# Mutating an antibody against a protein tyrosine phosphatase

Our target is a protein tyrosine phosphatase, or possibly one domain of it. The site combines a helical face with a neighbouring strand and loops.

Target sequence: MKKILVLCTGNSCRSQMAEGYLKHFAGNKAEVFSAGVERHGVNPKAVEVMKEDGIDISHNTSKNVSRFHNISFDYVITVCDNAKERCPVFPSTAKRFHHNFPDPAKAMGTKDEIMQQFRTVRDLIKQYCAAFIALNISPGNETL

Starting antibody Fv: VH: EVTLKESGPALVKPTQTLTLTCTFSGFSLNTPVMGVGWIRQPPGKALEWLANINGKDRKNYNPSLKNRLTISKDTSKNQVVLTMTNMDPVDTATYYCARTPVHVLDVWGQGTMVTVSS VL: DIQMTQSPSSLSASVGDRVTITCLASEDINGFLAWYQQKPGKAPKLLIYAASVLHSGVPSRFSGSGSGTDYTLTISSLQPEDFATYYCQQESNGRFTFGGGTKVEIK

Modelled complex:
């Protein structure tokens, strides 16, 4: 069974949304974990927009990457925006992936404008995670 | 090993309906992350996407052609079928089917040439 | 729908040259861009997806970059087998759009 680690700075929004979608698309074909280098707690707006798309992450926790030092991962994905923040580094033999996503926790505006930014980032992460699973976890050996 | 193969008529008369079948192996269409798409290429011209369908029966069509296209699947036969109505000589092209893991077309069939002529 | 403008439409280059092909999207596509290689008489072959990720088995001389609306395919040292037409492709809301293609010829 393949093991996937998703990393962001605080493990509060982007990596939590990604964990939710990767678990959803992978089903029983992969174990999925997320972490950060800081623990910022799971953002309630992330929980809400994931619930709008039918994914329950309300029981997820925000975790420091040091918790996973004894786990051998097949894939490590960073989902921070490396032009605007310092992305975590996780030393491992895992195959490494990166995609820049805006940090919705930094959104400014009315409540509705902020929630729309969360939905926009959620949808981008959903699209990335769907393609990742299709190309790397279920590459053509999908049985009945 | 993932493979796809197009089948259908090589010659179609103007106004007729084209039916193309994509028969594939090495994967199945039973998840929303996997689909099959149709793309055509007129001789010497660029690629043009036509339609796709995923394992949860979500269908998408090229908006400039949507009134002429119908896509369907038969998961028990590992087939995807495209129909295109009211064929015209400008529709002469090589027609490809390809596997669509969401955003990309990662494995393509060899293509089938369809000529529309009296 | 999103329009993809690919340039140049053709180019001539020598073996060993660095080749750069550009794709412009009419709106932000958030890095969801793929590159394909097509040799005469053959089906296209996926080279790069998600703007910069090499597909399995693609030589490391191929690379992709870009963000927002502007994307680039680079061949760092052109080889004889790289004569082909190259296409970019985006996907948005389940709909696919290809660029017009770039034909790469040996000088």
């Amino acid at each position: 069974m393949k093991k996937i680690l998703v990393l962001c700075t605080g493990n509060s929004c982007r990596s939590q949304m990604a964990e939710g979608y990767l678990k959803h698309f992978a089903g029983n074909k992969a174990e999925v974990f997320s972490a950060g280098v800081e623990r910022h707690g799971v953002n309630p707006k992330a929980v809400e927009v994931m619930k709008e798309d039918g994914i329950d992450i309300s029981h997820n926790t925000s975790k420091n990457v040091s918790r996973f030092h004894n786990i051998s991962f097949d894939y490590v994905i960073t989902v921070c925006d490396n032009a605007k923040e310092r992305c975590p580094v996780f030393p491992s033999t895992a195959k490494r992936f990166h995609h820049n996503f805006p940090d919705p926790a930094k959104a400014m505006g009315t409540k509705d404008e902020i929630m729309q930014q969360f939905r926009t980032v959620r949808d981008l992460i959903k699209q990335y995670c769907a393609a990742f699973i299709a190309l790397n976890i279920s590459p053509g050996n999908e049985t009945l | 090993e993932v493979t796809l193969k197009e089948s259908g008529p090589a010659l179609v008369k103007p106004t007729q309906t084209l039916t193309l079948t994509c028969t594939f192996s090495g994967f199945s269409l039973n998840t929303p992350v996997m689909g099959v798409g149709w793309i055509r290429q007129p001789p010497g011209k660029a690629l043009e996407w036509l339609a796709n369908i995923n394992g949860k029966d979500r269908k998408n069509y090229n908006p400039s052609l949507k009134n002429r296209l119908t896509i369907s699947k038969d998961t028990s036969k590992n087939q995807v079928v495209l129909t295109m109505t009211n064929m015209d000589p400008v529709d002469t092209a090589t027609y490809y089917c390809a596997r669509t893991p969401v955003h990309v077309l990662d494995v393509w069939g060899q293509g089938t040439m369809v000529t529309v002529s009296s | 729908d999103i329009q993809m403008t690919q340039s140049p439409s053709s180019l001539s280059a020598s073996v060993g040259d660095r080749v750069t092909i550009t794709c412009l999207a009419s709106e932000d596509i958030n890095g969801f861009l793929a590159w394909y290689q097509q040799k005469p008489g053959k089906a296209p072959k996926l080279l790069i997806y998600a703007a910069s990720v090499l597909h399995s088995g693609v030589p490391s001389r191929f690379s992709g970059s870009g963000s927002g609306t502007d994307y680039t395919l680079t061949i760092s040292s052109l080889q004889p087998e790289d004569f082909a037409t190259y296409y970019c492709q985006q996907e948005s809301n389940g709909r696919f759009t290809f660029g017009g293609g770039t034909k790469v010829e040996i000088k």

The structures here are computed, and each verdict rests on a predicted interface score, not a measured affinity. Numbering is sequential along each chain, and numbered residues without a heavy-chain or light-chain label belong to the target. Each candidate is built on the best design so far, the reference, and compared with it.

## Light-chain Asn30→Tyr

We begin in CDR-L1, where the asparagine lies against Leu124 and its backbone hydrogen-bonds to His99. With tyrosine, predicted binding is stronger, and this candidate becomes the reference. The partners are unchanged, so perhaps the ring covers the hydrophobic leucine better than a small amide does.

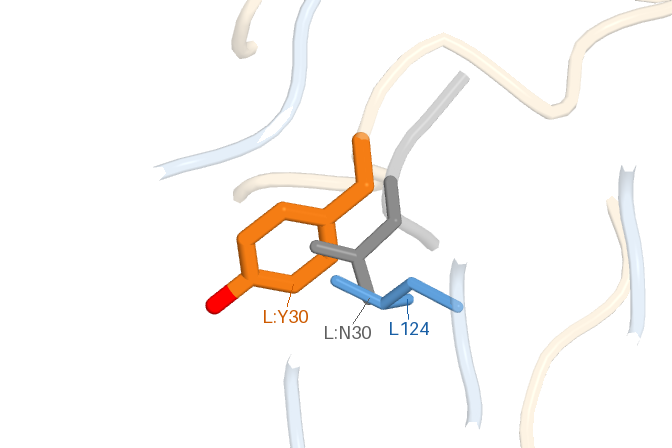
Light-chain Asn30→Tyr beside Leu124, with the old side chain gray, the new one orange and the target blue. Each close-up shows one of several predicted models, with close polar atoms joined by dashes; only those that persist from model to model count as bonds in the text.

## Heavy-chain Val104→Ile / light-chain His55→Gln

The CDR-H3 valine rests on Leu135, while the CDR-L2 histidine has no lasting target partner. Together the mutations are expected to reduce affinity greatly, so the reference stands. No reliable bound structure emerges, and we cannot tell which mutation is responsible.

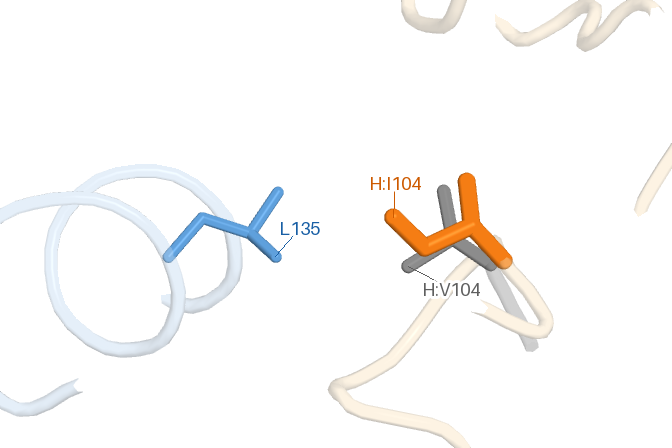
Heavy-chain Val104→Ile near Leu135.

## Heavy-chain Asp106→Ala

This CDR-H3 aspartate also meets Leu135. Trimming it to alanine leaves predicted binding about the same, and aspartate stays. Alanine only grazes the leucine, which suggests that neither this contact nor the charge contributes much.

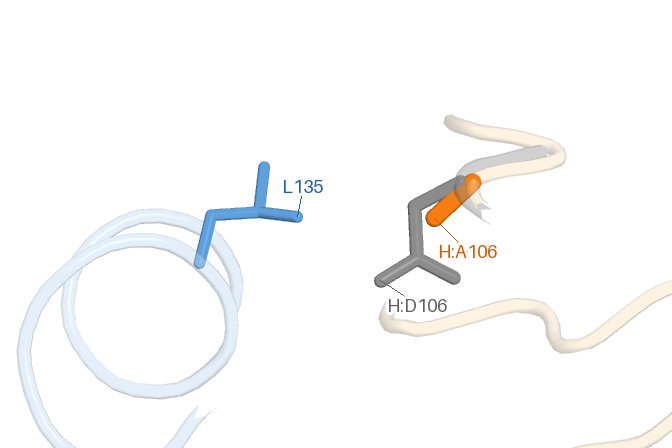
Heavy-chain Asp106→Ala beside Leu135.

## Light-chain Tyr30→Gln

Glutamine now replaces the tyrosine that covers Leu124 and bonds through its backbone to His99. The candidate comes out far behind in the prediction, so we keep tyrosine. It cannot be placed dependably on the target, but with both amides trailing tyrosine, a ring seems to suit this spot.

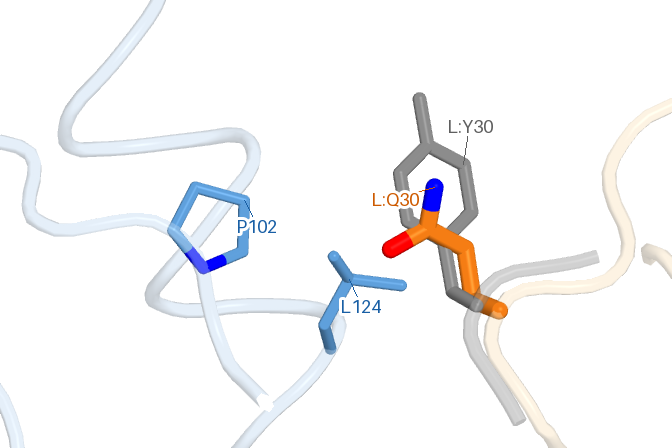
Light-chain Tyr30→Gln with Pro102 and Leu124.

## Light-chain Val53→Asp

In CDR-L2, this valine touches Phe97 on the target's strand. Aspartate is predicted to improve binding greatly and enters the reference. It keeps Phe97, reaches Tyr128, and hydrogen-bonds to both that tyrosine and the His98 backbone. Elsewhere, the light-chain Ala50 backbone bonds to His99, heavy-chain His103 meets Ala131, and heavy-chain Met34 meets Asn141. Bridging the strand and the helix at Tyr128 may be what helps.

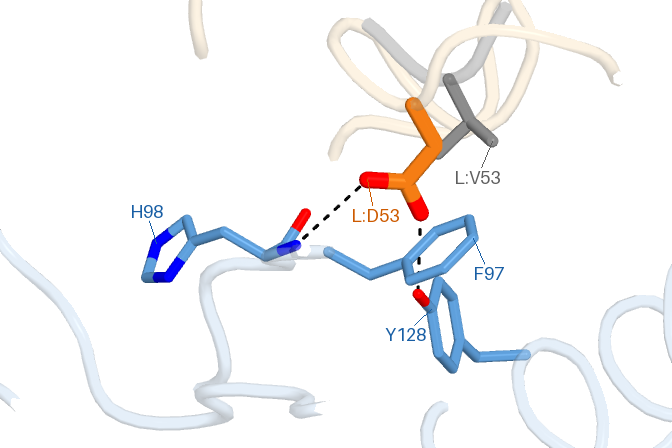
Light-chain Val53→Asp among Phe97, His98 and Tyr128.

## Heavy-chain Phe27→Asn / Val102→Tyr

The CDR-H1 phenylalanine contacts Gly140, and the CDR-H3 valine contacts Gln127 and Ala130. Predicted binding is weaker for the pair, and neither is kept. Tyrosine adds Ala131, but asparagine lets go of Gly140, and heavy-chain Ser28 and Met34 lose Asn141. A shifted hold on that target loop may be the cost, though this candidate cannot separate the mutations.

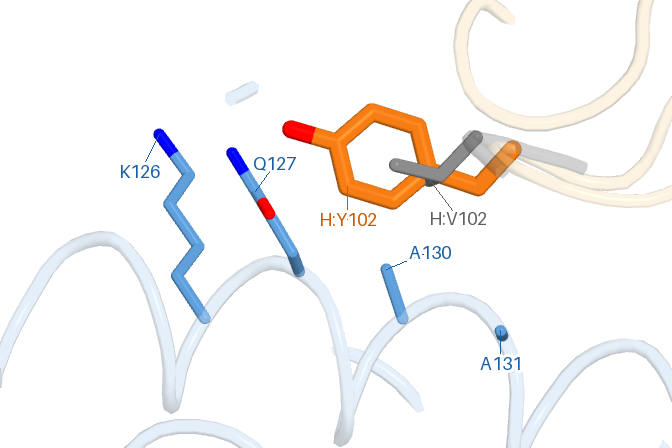
Heavy-chain Val102→Tyr with Lys126, Gln127, Ala130 and Ala131.

## Heavy-chain His103→Phe / light-chain Asp53→Met

Here the histidine sits against Gln127 and Ala131, while the aspartate links Phe97, His98 and Tyr128. The candidate is inferior by the score and is set aside. Phenylalanine keeps the histidine's partners, but methionine retains only Phe97, and light-chain Ala50 and Ser52 lose their hydrogen bonds to the strand. That points toward methionine, without isolating it.

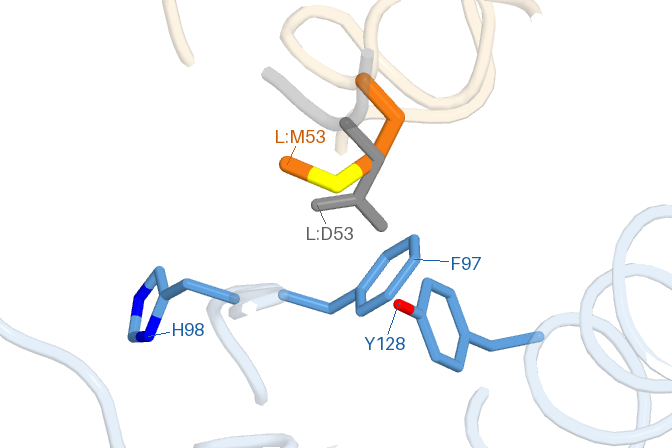
Light-chain Asp53→Met facing Phe97, His98 and Tyr128.

## Light-chain Phe32→Thr

This CDR-L1 ring nestles among His99, Leu124, Gln127 and Tyr128. Threonine is predicted to impair binding severely, so phenylalanine remains. The smaller residue merely brushes His99, probably leaving the space between strand and helix unfilled.

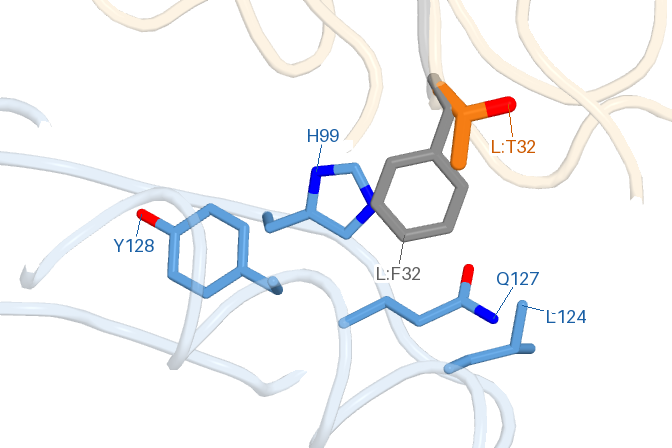
Light-chain Phe32→Thr amid His99, Leu124, Gln127 and Tyr128.

## Light-chain Asp53→Asn

Next, an amide replaces the carboxylate engaging Phe97, His98 and Tyr128. The prediction is essentially a tie, and aspartate stays. Asparagine reproduces those contacts, hydrogen bonds included, so the negative charge appears dispensable.

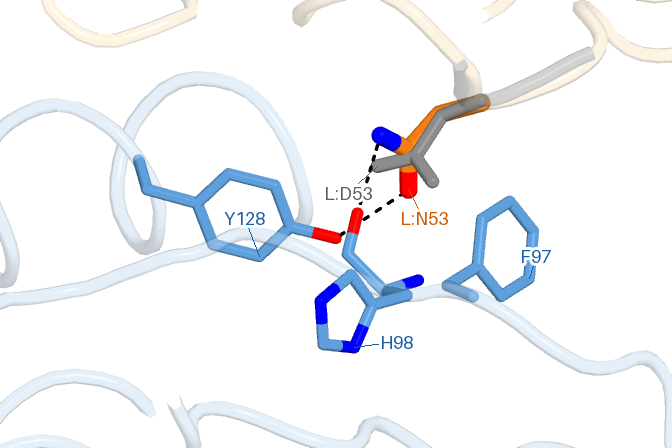
Light-chain Asp53→Asn beside Phe97, His98 and Tyr128.

## Light-chain Phe32→Ser

We return to the ring touching His99, Leu124, Gln127 and Tyr128. With serine, predicted binding is far weaker, and the reference holds. There is no trustworthy complex to inspect, but the two small polar replacements together suggest a need for hydrophobic bulk.

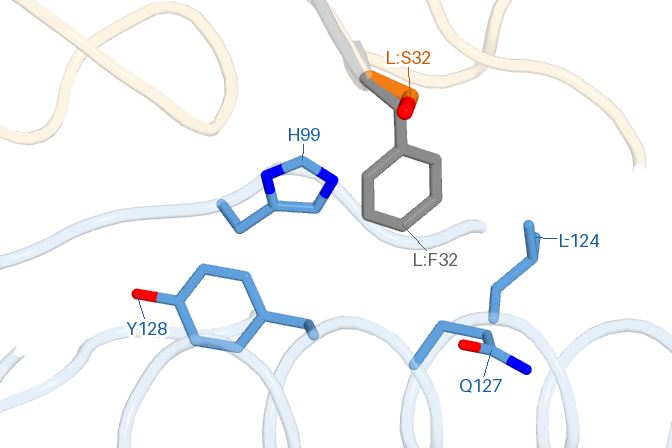
Light-chain Phe32→Ser with His99, Leu124, Gln127 and Tyr128.

## Heavy-chain Val102→Tyr

This time the valine on Gln127 and Ala130 changes alone. The candidate is about level by the score, and valine stays. Tyrosine keeps both partners, so the extra bulk seems tolerated. The earlier pair's setback therefore probably came from heavy-chain Phe27→Asn, alone or in combination.

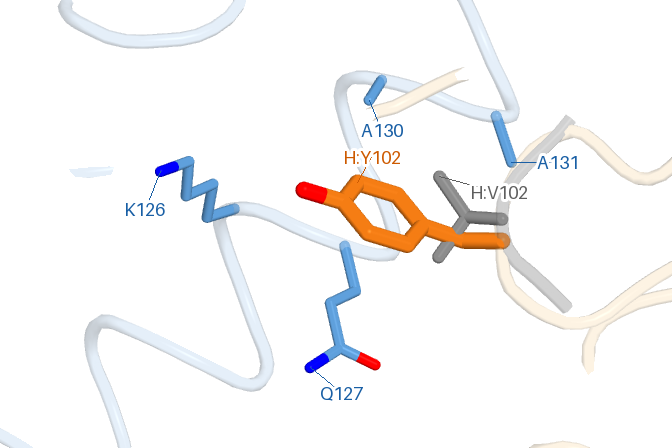
Heavy-chain Val102→Tyr alongside Lys126, Gln127, Ala130 and Ala131.

## Heavy-chain Pro101→Val / His103→Phe

In CDR-H3, the proline only skims Ala131 and Ala134, while the histidine contacts Gln127 and Ala131. The pair is expected to enhance affinity, and both join the reference. Valine settles against Ala131 and Leu135, and phenylalanine keeps the histidine's partners. Fuller nonpolar coverage of the helix is a plausible reason, although neither mutation is tested alone.

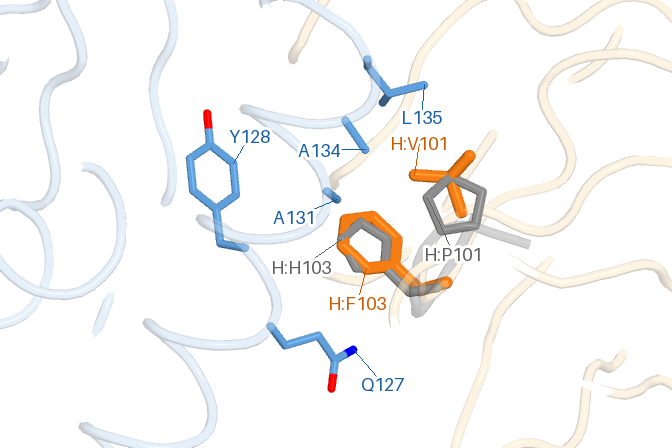
Heavy-chain Pro101→Val / His103→Phe with Gln127, Tyr128, Ala131, Ala134 and Leu135.

## Heavy-chain Ser28→Tyr

This CDR-H1 serine makes glancing contact with Gly140. Tyrosine leaves predicted affinity much as it is and is not adopted. It brushes Gly140, Asn141 and Thr143, apparently too lightly to matter.

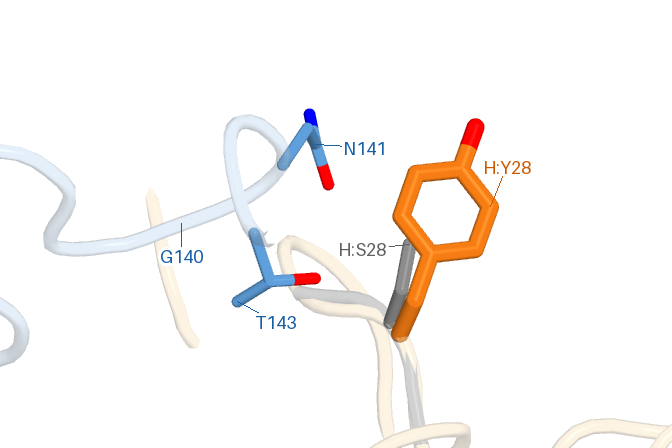
Heavy-chain Ser28→Tyr near Gly140, Asn141 and Thr143.

## Heavy-chain Val102→Gln

In the current reference, this valine touches Gln127, Ala130 and Ala131. Glutamine comes out roughly even in the prediction, so valine remains. Only the two alanine contacts persist, and heavy-chain Val104 loses Leu135. Again, the position seems permissive.

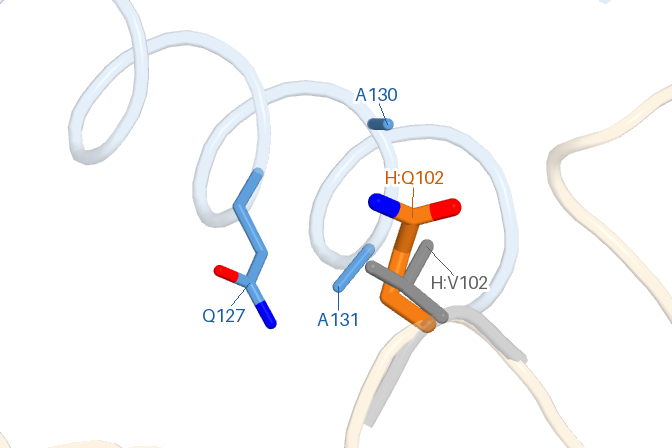
Heavy-chain Val102→Gln beside Gln127, Ala130 and Ala131.

## Light-chain Asp53→Ile

The aspartate lies against Phe97 and hydrogen-bonds to Tyr128 and the His98 backbone. With isoleucine, predicted binding is little changed, and aspartate is retained. Isoleucine makes neither hydrogen bond, yet contacts both aromatic residues, so nonpolar packing may compensate. Notice that aspartate, asparagine and isoleucine all reach Tyr128, whereas valine and methionine do not.

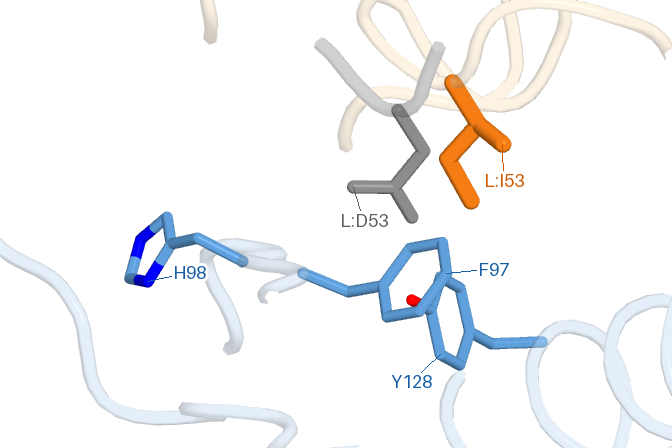
Light-chain Asp53→Ile with Phe97, His98 and Tyr128.

## Heavy-chain Asp106→Phe / light-chain Glu91→Tyr

The aspartate touches Leu135, and the CDR-L3 glutamate hydrogen-bonds to Gln127. This candidate is far inferior by the score and is dropped. Phenylalanine still meets Leu135, but tyrosine bonds to Gln127 through its backbone instead. Heavy-chain Val33, Val101 and Phe103 lose Ala130, Ala131 and Gln127, respectively. The added bulk may push the heavy chain away from the helix, though either mutation could be responsible.

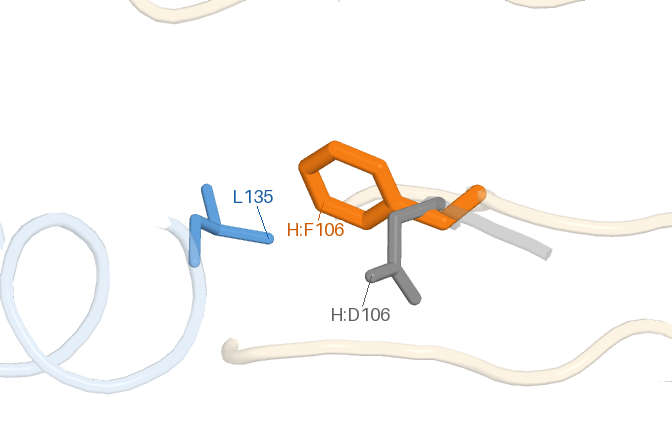
Heavy-chain Asp106→Phe next to Leu135.

## Light-chain Asn30→Tyr / Val53→Asp with heavy-chain Pro101→Val / His103→Phe

These four mutations give the best design overall, with predicted binding far stronger than at the start and a confidently modelled interface.

Final sequence: VH: EVTLKESGPALVKPTQTLTLTCTFSGFSLNTPVMGVGWIRQPPGKALEWLANINGKDRKNYNPSLKNRLTISKDTSKNQVVLTMTNMDPVDTATYYCARTVVFVLDVWGQGTMVTVSS VL: DIQMTQSPSSLSASVGDRVTITCLASEDIYGFLAWYQQKPGKAPKLLIYAASDLHSGVPSRFSGSGSGTDYTLTISSLQPEDFATYYCQQESNGRFTFGGGTKVEIK

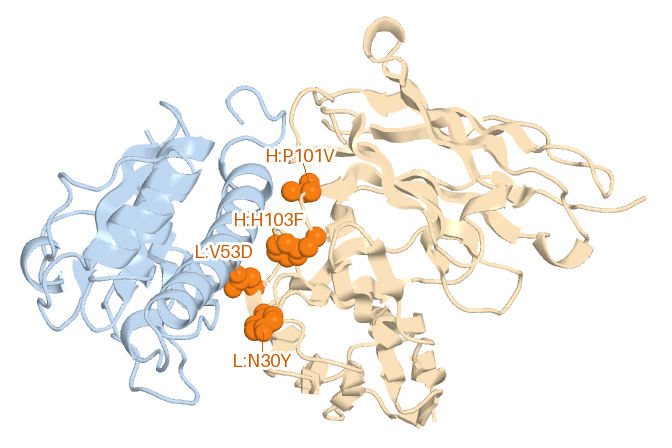
The whole final complex, with the target pale blue, the binder pale orange and the mutated side chains as orange spheres.

So what does this target want? From the light chain, the predictions favor residues that span strand and helix: tyrosine at position 30 over Leu124, phenylalanine at 32, and a side chain at 53 that reaches both Phe97 and Tyr128, whether aspartate, asparagine or isoleucine. From the heavy chain, they favor nonpolar coverage of the helix from Gln127 to Leu135, with valine at 101 and phenylalanine at 103 together. Heavy-chain positions 28 and 102 look tolerant, and 106 accepts alanine.

The predictions argue against small polar residues at light-chain 32 and amides at light-chain 30. With less certainty about the individual mutations, they also disfavor the pairs that loosen CDR-H1 from the target loop, put methionine at light-chain 53, combine heavy-chain Ile104 with light-chain Gln55, or add rings at heavy-chain 106 and light-chain 91.